Designing a nanobody against a Flavobacterium Arm DNA-binding domain-containing protein

Target, the Arm DNA-binding domain-containing protein: MKRKVSILFYAKRAKANVNGLVPIYTRITINGKRIELSSNRFVEISKWSTEAGKMKGNSEEARSINNHLDMLRIQIIDMQMELGLT

Starting nanobody, numbered sequentially like the target: QVQLQESGGGLVQAGGSLRLSCAASGSGFILLEAGWYRQAPGKEREFVAGINVFGTTEYADSVKGRFTISRDNDTVYLQMNSLKPEDTAVYYCAAEVIFSDPSLGFRDYWGQGTQVTVSS

Computed backbone of the complex, before any changes:
């Protein structure tokens, strides 16, 4: 049986803090059902690329955030392998 | 499929500490989110603390700085320090899991609750 699994990183604008920073969330979708988990990182909305699912640019901040998101993606892949979801 | 078993409740004096545990048992699942809710007599159940699979935590304002949620595999802990009489409630563990069986998918589970009583 084949499962469709997708991962989306997005900035959840509705939860912006007082400094205008927006939390990054991870949406995991499996066979049309989804769960949304906080990714424990914040980004200035103008620096977030919705299309790329990451922070724009090559600054130290962008590298730190994007490396963190890459690590979360690896964790989700490991969960898929553990459960045999693919 | 999954059962949640709380433990660690009891009677404690104000200013004291308790540690609640919630053990998730079953097979073919991963704990994606878990947390604690509480319900005092005559009140609605309210969120206390949560932790997700990435280690991200969240706390109700009323417990920030006093309570700490943590996770070790399929067991979730709530360390409750500086307890106050208003913390008296039945504490429920809740979890959202993903099953390897595609017919089950995402499922939510609740424990049966553990009583915490804080005397003045």
């Amino acid at each position: 049986m084949k499962r469709k699994v997708s991962i989306l990183f997005y900035a959840k604008r509705a939860k912006a803090n007082v400094n205008g920073l927006v939390p990054i969330y991870t949406r995991i979708t499996i066979n049309g059902k989804r769960i949304e988990l906080s990714s424990n990182r914040f980004v200035e909305i103008s620096k977030w690329s919705t299309e790329a699912g990451k922070m724009k640019g090559n600054s130290e901040e962008a590298r730190s955030i994007n490396n963190h998101l890459d690590m979360l993606r690896i964790q989700i892949i490991d969960m898929q392998m553990e459960l045999g979801l693919t | 499929q999954v059962q949640l078993q709380e433990s660690g409740g009891g009677l404690v004096q104000a200013g004291g500490s308790l540690r609640l545990s919630c053990a998730a048992s079953g097979s073919g699942f991963i704990l994606l989110e878990a947390g604690w809710y509480r319900q005092a007599p005559g009140k609605e159940r309210e969120f206390v603390a949560g932790i997700n699979v990435f280690g991200t935590t969240e706390y109700a304002d009323s417990v920030k700085g006093r309570f700490t949620i943590s996770r070790d595999n399929d067991t979730v802990y709530l360390q409750m320090n500086s307890l106050k009489p208003e913390d008296t409630a039945v504490y429920y563990c809740a979890a959202e899991v993903i099953f390897s069986d595609p017919s089950l998918g995402f499922r939510d589970y609740w424990g049966q609750g553990t009583q915490v009583t804080v005397s003045s």

All structures and outcomes here were computed from predicted interfaces, and none was measured.

Trial 1. Per the model, binding after p.Ile98Leu, in CDR3, moved downward from that of the starting design. Neither sequence could be placed on the target with confidence, so contacts could not explain the difference. The starting design remained the parent sequence.

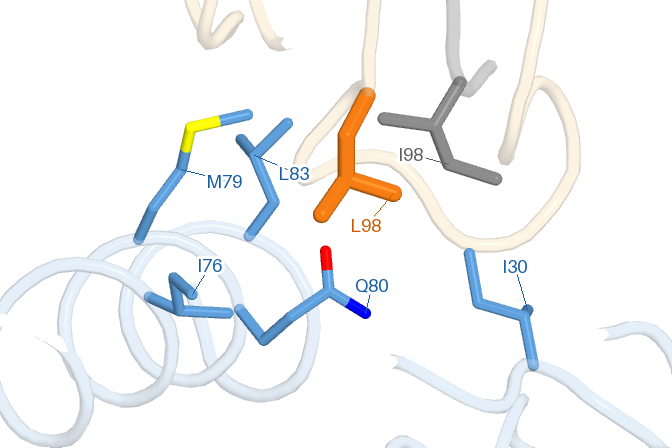
The p.Ile98Leu site with target Ile30, Ile76, Met79, Gln80 and Leu83, showing the old side chain in gray, the new in orange and the target in blue. Dashes in these pictures mark polar contacts in a single prediction; the discussion ignores those that don't recur across predictions.

Trial 2. Under p.Ile30Arg, in CDR1, predicted affinity went up. The nanobody now had a well-defined pose, with Arg30 lying against Met79 and Leu83 on a target helix and forming a salt bridge to Glu82. Arginine probably suited this spot because its stem can cover hydrophobic residues while its charged tip reaches an acid. This variant became the parent sequence.

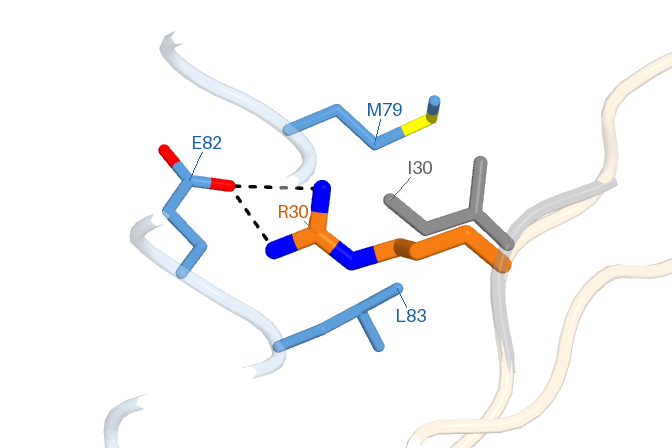
The p.Ile30Arg mutation beside target Met79, Glu82 and Leu83.

Trial 3. The p.Leu104Arg variant was expected to bind about as well as the parent sequence. Neither side chain at this CDR3 position kept a consistent contact with the target. Elsewhere, binder Thr56, Pro102 and Phe106 gained contacts, while Phe99 lost a backbone hydrogen bond to target Arg3. The mutation was not kept.

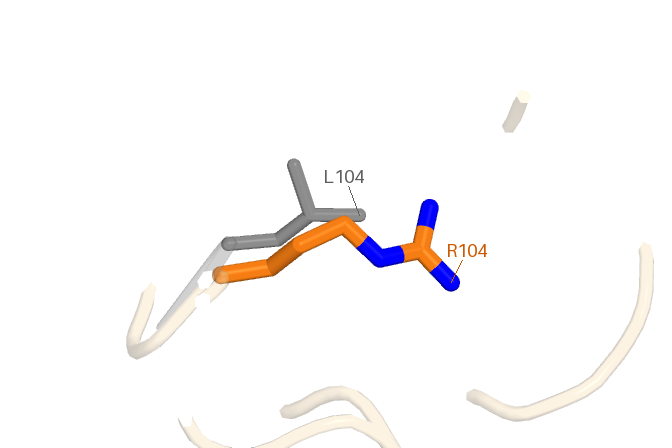
The p.Leu104Arg site, with no target residue near enough to draw.

Trial 4. Consider p.Phe54Asn/p.Phe106Ile. Relative to the parent sequence, predicted affinity was greatly lowered, and the pose became uncertain. Phe54, in CDR2, had nestled among target Thr26, Leu37, Leu72 and Ile76, while Phe106, in CDR3, had covered target Ile30, Lys33, Arg34 and Ile35. Losing both rings plausibly stripped away much hydrophobic contact, though the blame could not be divided. Both mutations were dropped.

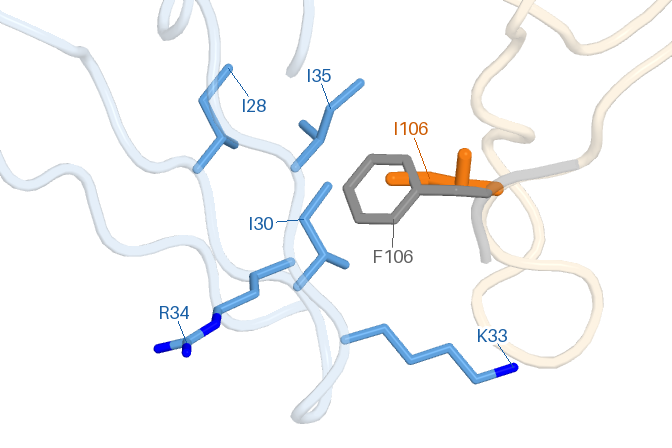
The p.Phe106Ile mutation near target Ile28, Ile30, Lys33, Arg34 and Ile35, with the variant laid onto the earlier pose.

Trial 5. Modelled binding after p.Phe106Pro moved neither up nor down. Proline kept the contacts with target Ile30, Lys33 and Ile35, gave up Arg34, and added a backbone hydrogen bond to Lys33. Binder Ile98 also reached target Met79 and Leu83, and Pro102 reached Met1. With these gains perhaps compensating, an aromatic ring appeared dispensable at 106. The parent sequence stayed unchanged.

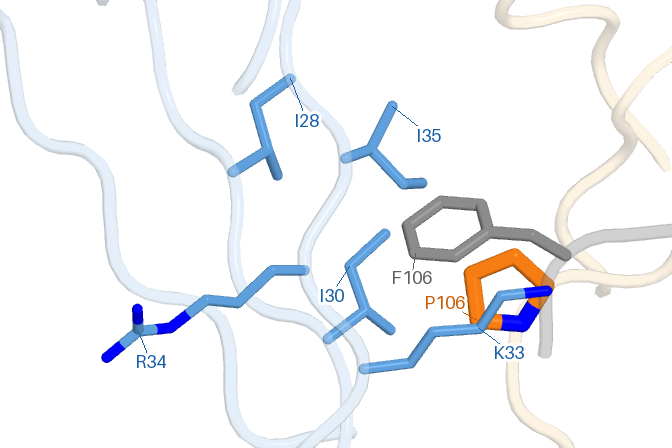
The p.Phe106Pro mutation with target Ile28, Ile30, Lys33, Arg34 and Ile35.

Trial 6. Under p.Arg30Phe/p.Phe54Leu/p.Asp101Thr/p.Pro102Leu, computed affinity fell sharply, and no reliable pose emerged. Phenylalanine at binder position 30 could not pair with target Glu82, and leucine offered less bulk for the site Phe54 had occupied. Those seemed likelier causes than the two CDR3 mutations, since Asp101 and Pro102 had only grazed the target. The set was discarded.

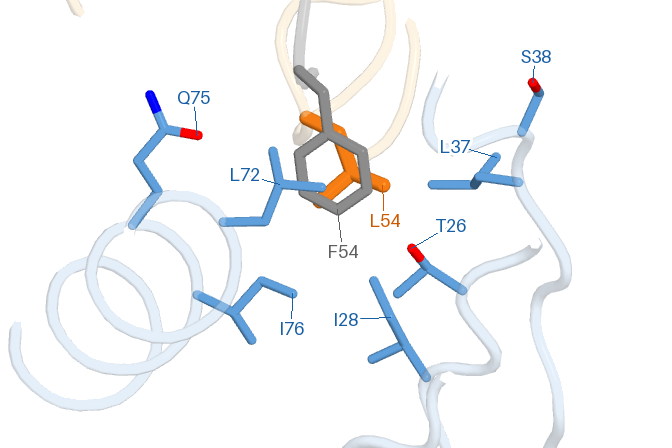
The p.Phe54Leu mutation among target Thr26, Ile28, Leu37, Ser38, Leu72, Gln75 and Ile76.

Trial 7. The p.Ile98Met/p.Phe106Leu variant was predicted to bind far more tightly than the parent sequence. Ile98 had touched only target Ile30, whereas the longer, flexible Met98 also reached Met79 and Leu83, bridging strand and helix. Leu106 preserved the phenylalanine's contacts, and binder Val53 gained one with Met79. The bridge was an appealing explanation, but neither mutation was tested alone. Both were carried forward.

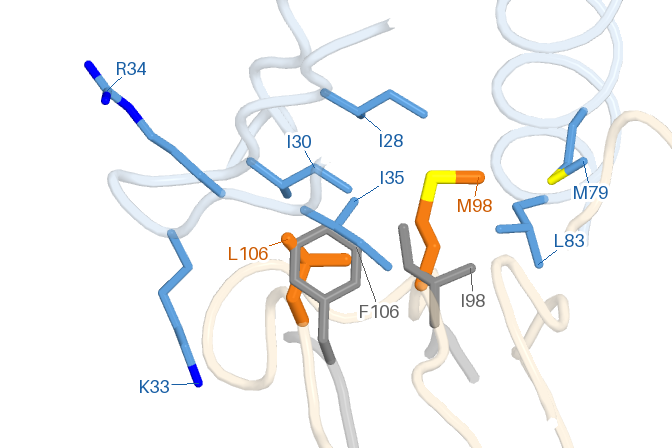
The p.Ile98Met/p.Phe106Leu pair with target Ile28, Ile30, Lys33, Arg34, Ile35, Met79 and Leu83.

Trial 8. Consider p.Phe29Trp/p.Glu96Val/p.Met98Ile/p.Leu106Gln. Modelled affinity was much lower than for the parent sequence, and the model could no longer settle on a pose. The set removed the bridging methionine and put a polar amide where Leu106 had covered target Ile30 and Ile35, either of which could have hurt. Binder Glu96 had also rested on Ile35, while Phe29 had only brushed Leu83. None of the mutations was retained.

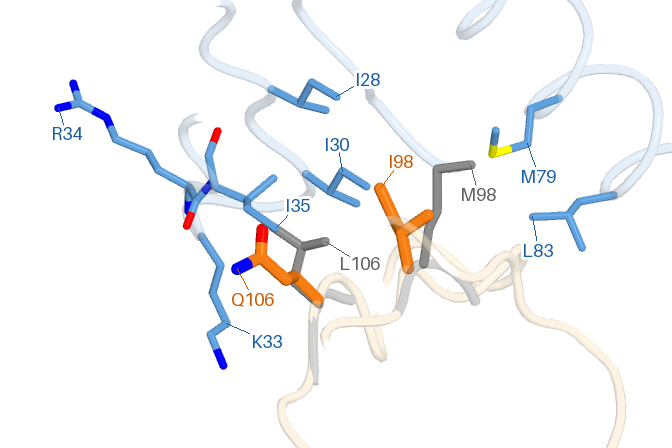
The p.Met98Ile/p.Leu106Gln pair near target Ile30, Ile35, Met79 and Leu83, with the variant laid onto the earlier pose.

Trial 9. Per the model, binding after p.Phe99Leu moved upward. This CDR3 phenylalanine had made only glancing contact with target Leu83, and Leu99 instead formed a backbone hydrogen bond to Arg3. Binder Val53 and Thr56 lost contacts with target Met79 and Asn40, respectively. Because the new bond used the backbone, the contacts did not show why leucine helped. Leu99 joined the parent sequence.

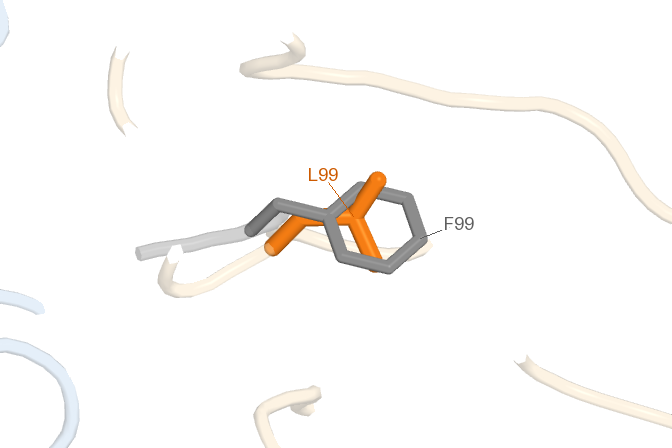
The p.Phe99Leu site, with no target residue within drawing range.

Trial 10. Under p.Phe29Ala/p.Phe54Tyr/p.Thr56Leu/p.Gly105Pro, predicted affinity dropped steeply, leaving no trustworthy pose. Tyrosine added a hydroxyl to a ring that had sat in largely hydrophobic surroundings, and leucine could not reproduce Thr56's hydrogen bond to the backbone of target Ser38. Phe29 and Gly105 had been marginal at the interface, though proline might have strained CDR3. No single cause could be identified, and the parent sequence stood.

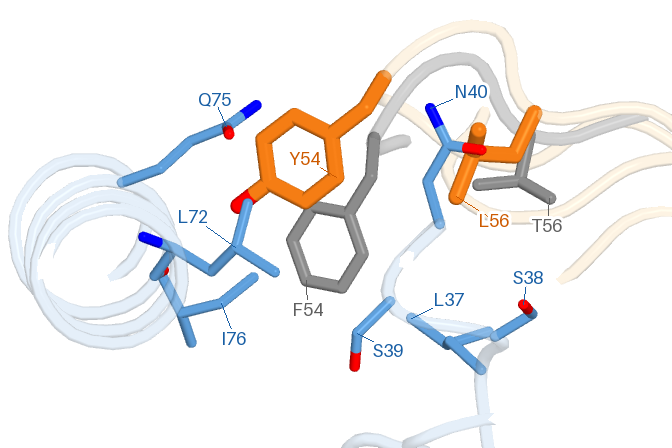
The p.Phe54Tyr/p.Thr56Leu pair near target Leu37, Ser38, Asn40, Leu72, Gln75 and Ile76, with the variant laid onto the earlier pose.

Trial 11. The p.Arg30Ile variant was expected to bind less tightly than the parent sequence. Isoleucine still lay against target Met79 and Leu83, but the salt bridge to Glu82 was gone. Binder Met98 also lost touch with Met79 and Gln80, although Val53 regained Met79. Together with trial 2, this suggested that arginine's charge contributed something hydrophobic contact alone could not. Arg30 stayed.

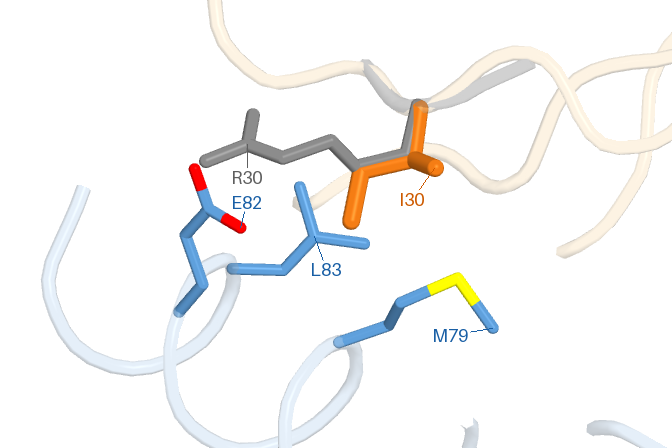
The p.Arg30Ile mutation beside target Met79, Glu82 and Leu83.

Trial 12. Consider p.Phe54Ser. Relative to the parent sequence, computed affinity was greatly reduced, and this one mutation was enough to leave the pose unresolved. The ring had spanned target Thr26 and Leu37 on the strands and Leu72, Gln75 and Ile76 on the helix. Small, polar serine could hardly fill that space, which pointed to Phe54 as an anchor. The phenylalanine was kept.

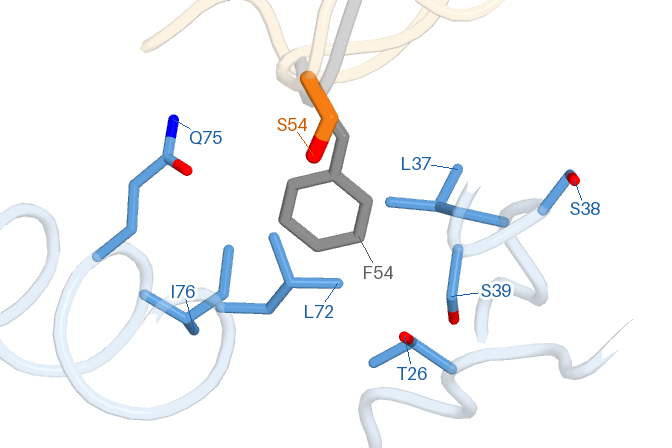
The p.Phe54Ser mutation near target Thr26, Leu37, Leu72, Gln75 and Ile76, with the variant laid onto the earlier pose.

Trial 13. Modelled binding after p.Arg30Ile/p.Glu96Thr/p.Met98Leu/p.Leu106Ile moved far downward. Binder position 30 again lost its salt bridge, Leu98 lacked methionine's contacts with target Met79 and Gln80, and Ile106 missed Lys33 and Arg34. Thr96 still met Ile35, as glutamate had. The losses probably added up, suggesting that shape and reach mattered even among similar hydrophobic side chains. The variant was set aside.

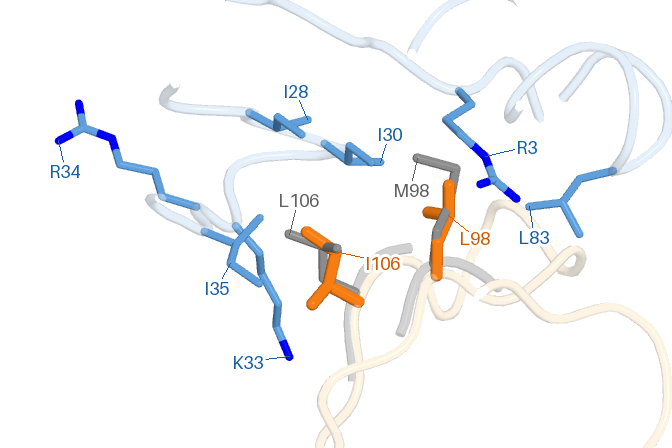
The p.Met98Leu/p.Leu106Ile pair with target Arg3, Ile28, Ile30, Lys33, Arg34, Ile35 and Leu83.

Trial 14. Under p.Thr56Val, in CDR2, predicted affinity held steady. Valine, similar in shape but without a hydroxyl, gave up the hydrogen bond to target Ser38 while still resting against that residue and adding Asn40. Binder Leu32 lost its contact with Met79. The hydrogen bond thus seemed replaceable, but Thr56 remained in the parent sequence.

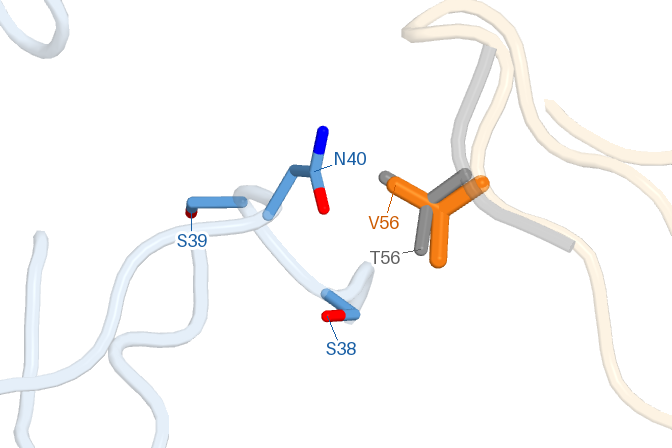
The p.Thr56Val mutation beside target Ser38, Ser39 and Asn40.

Trial 15. The p.Glu96Thr/p.Asp101Gln/p.Leu104Met/p.Arg107Ala variant was predicted to bind more tightly than the parent sequence. Leu104 had made no lasting contact, but Met104 settled against target Ile30, Gln80 and Leu83. Ala107 removed a positive charge close to target Lys33. Thr96 kept the Ile35 contact, and Gln101 skimmed Thr86 instead of Arg3. Added packing and reduced repulsion may have outweighed the loss of backbone hydrogen bonds to target Arg3 and Asn31, though no mutation could be credited individually. The whole set was adopted.

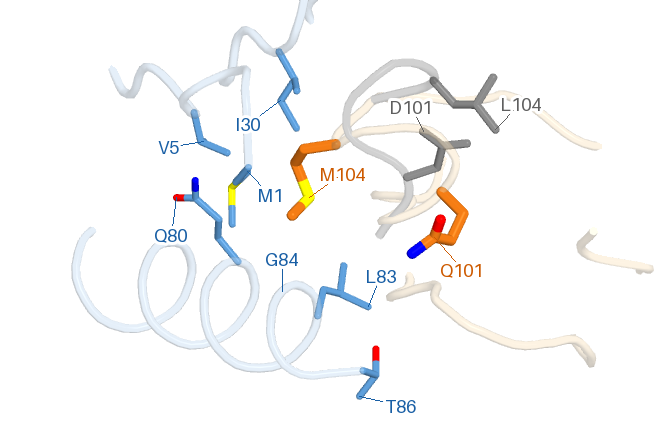
The p.Asp101Gln/p.Leu104Met pair near target Ile30, Gln80, Leu83 and Thr86, with the old binder laid onto the new pose.

Trial 16. Consider p.Leu99Ser. Relative to the parent sequence, modelled affinity was neither raised nor lowered. Both side chains only brushed target Leu83, so size and polarity apparently mattered little here in this background. Leu99 was retained.

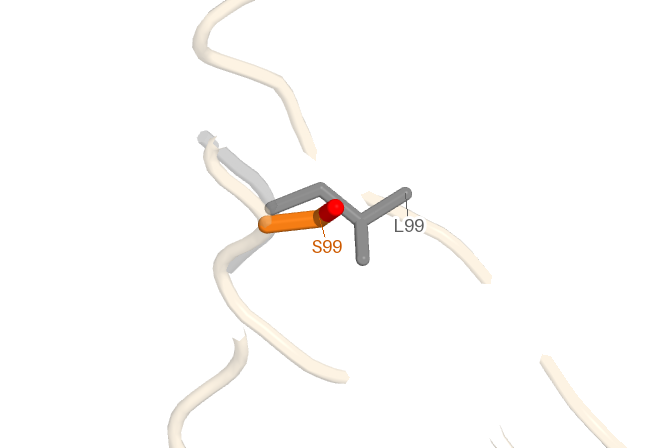
The p.Leu99Ser site, with no target residue close enough to show.

The best design overall came from trial 15. It had a confidently modelled interface and was predicted to bind far better than the starting nanobody.

Final sequence: QVQLQESGGGLVQAGGSLRLSCAASGSGFRLLEAGWYRQAPGKEREFVAGINVFGTTEYADSVKGRFTISRDNDTVYLQMNSLKPEDTAVYYCAATVMLSQPSMGLADYWGQGTQVTVSS

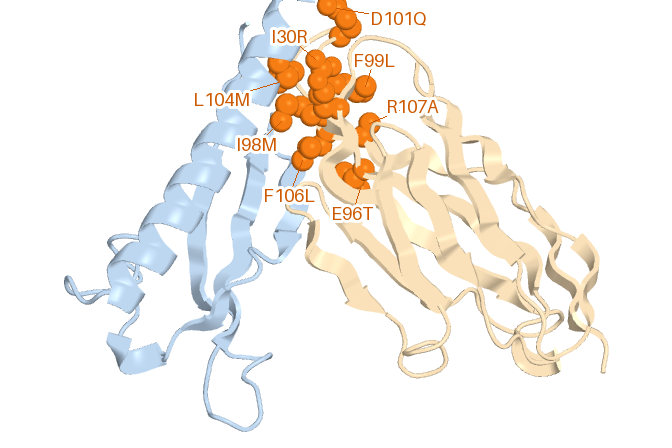
The final complex, with the target in pale blue, the binder in pale orange and side chains that differ from the start as orange spheres.

The predictions favored a binder that covered the hydrophobic surface between the target's strands and helix. They called most clearly for phenylalanine at binder position 54, against target Leu37, Leu72 and Ile76. Long, flexible methionines at 98 and 104 accompanied gains, each linking target Ile30 to the helix around Leu83. Position 106 suited a nonpolar side chain over target Ile30 and Ile35, with leucine in the best design and phenylalanine and proline comparable earlier. Binder Leu32, Glu33 and Thr96 completed the cover of Ile35.

The predictions also favored complementary charges, with binder Arg30 pairing with target Glu82 and binder Asp108 with target Lys33. Position 56 accepted threonine or valine, and 99 leucine or serine. The things to avoid were replacing Phe54, giving up the Arg30 salt bridge and, on evidence from combined mutations only, shortening the reach of Met98, putting a polar residue at 106 or leaving a positive charge beside target Lys33.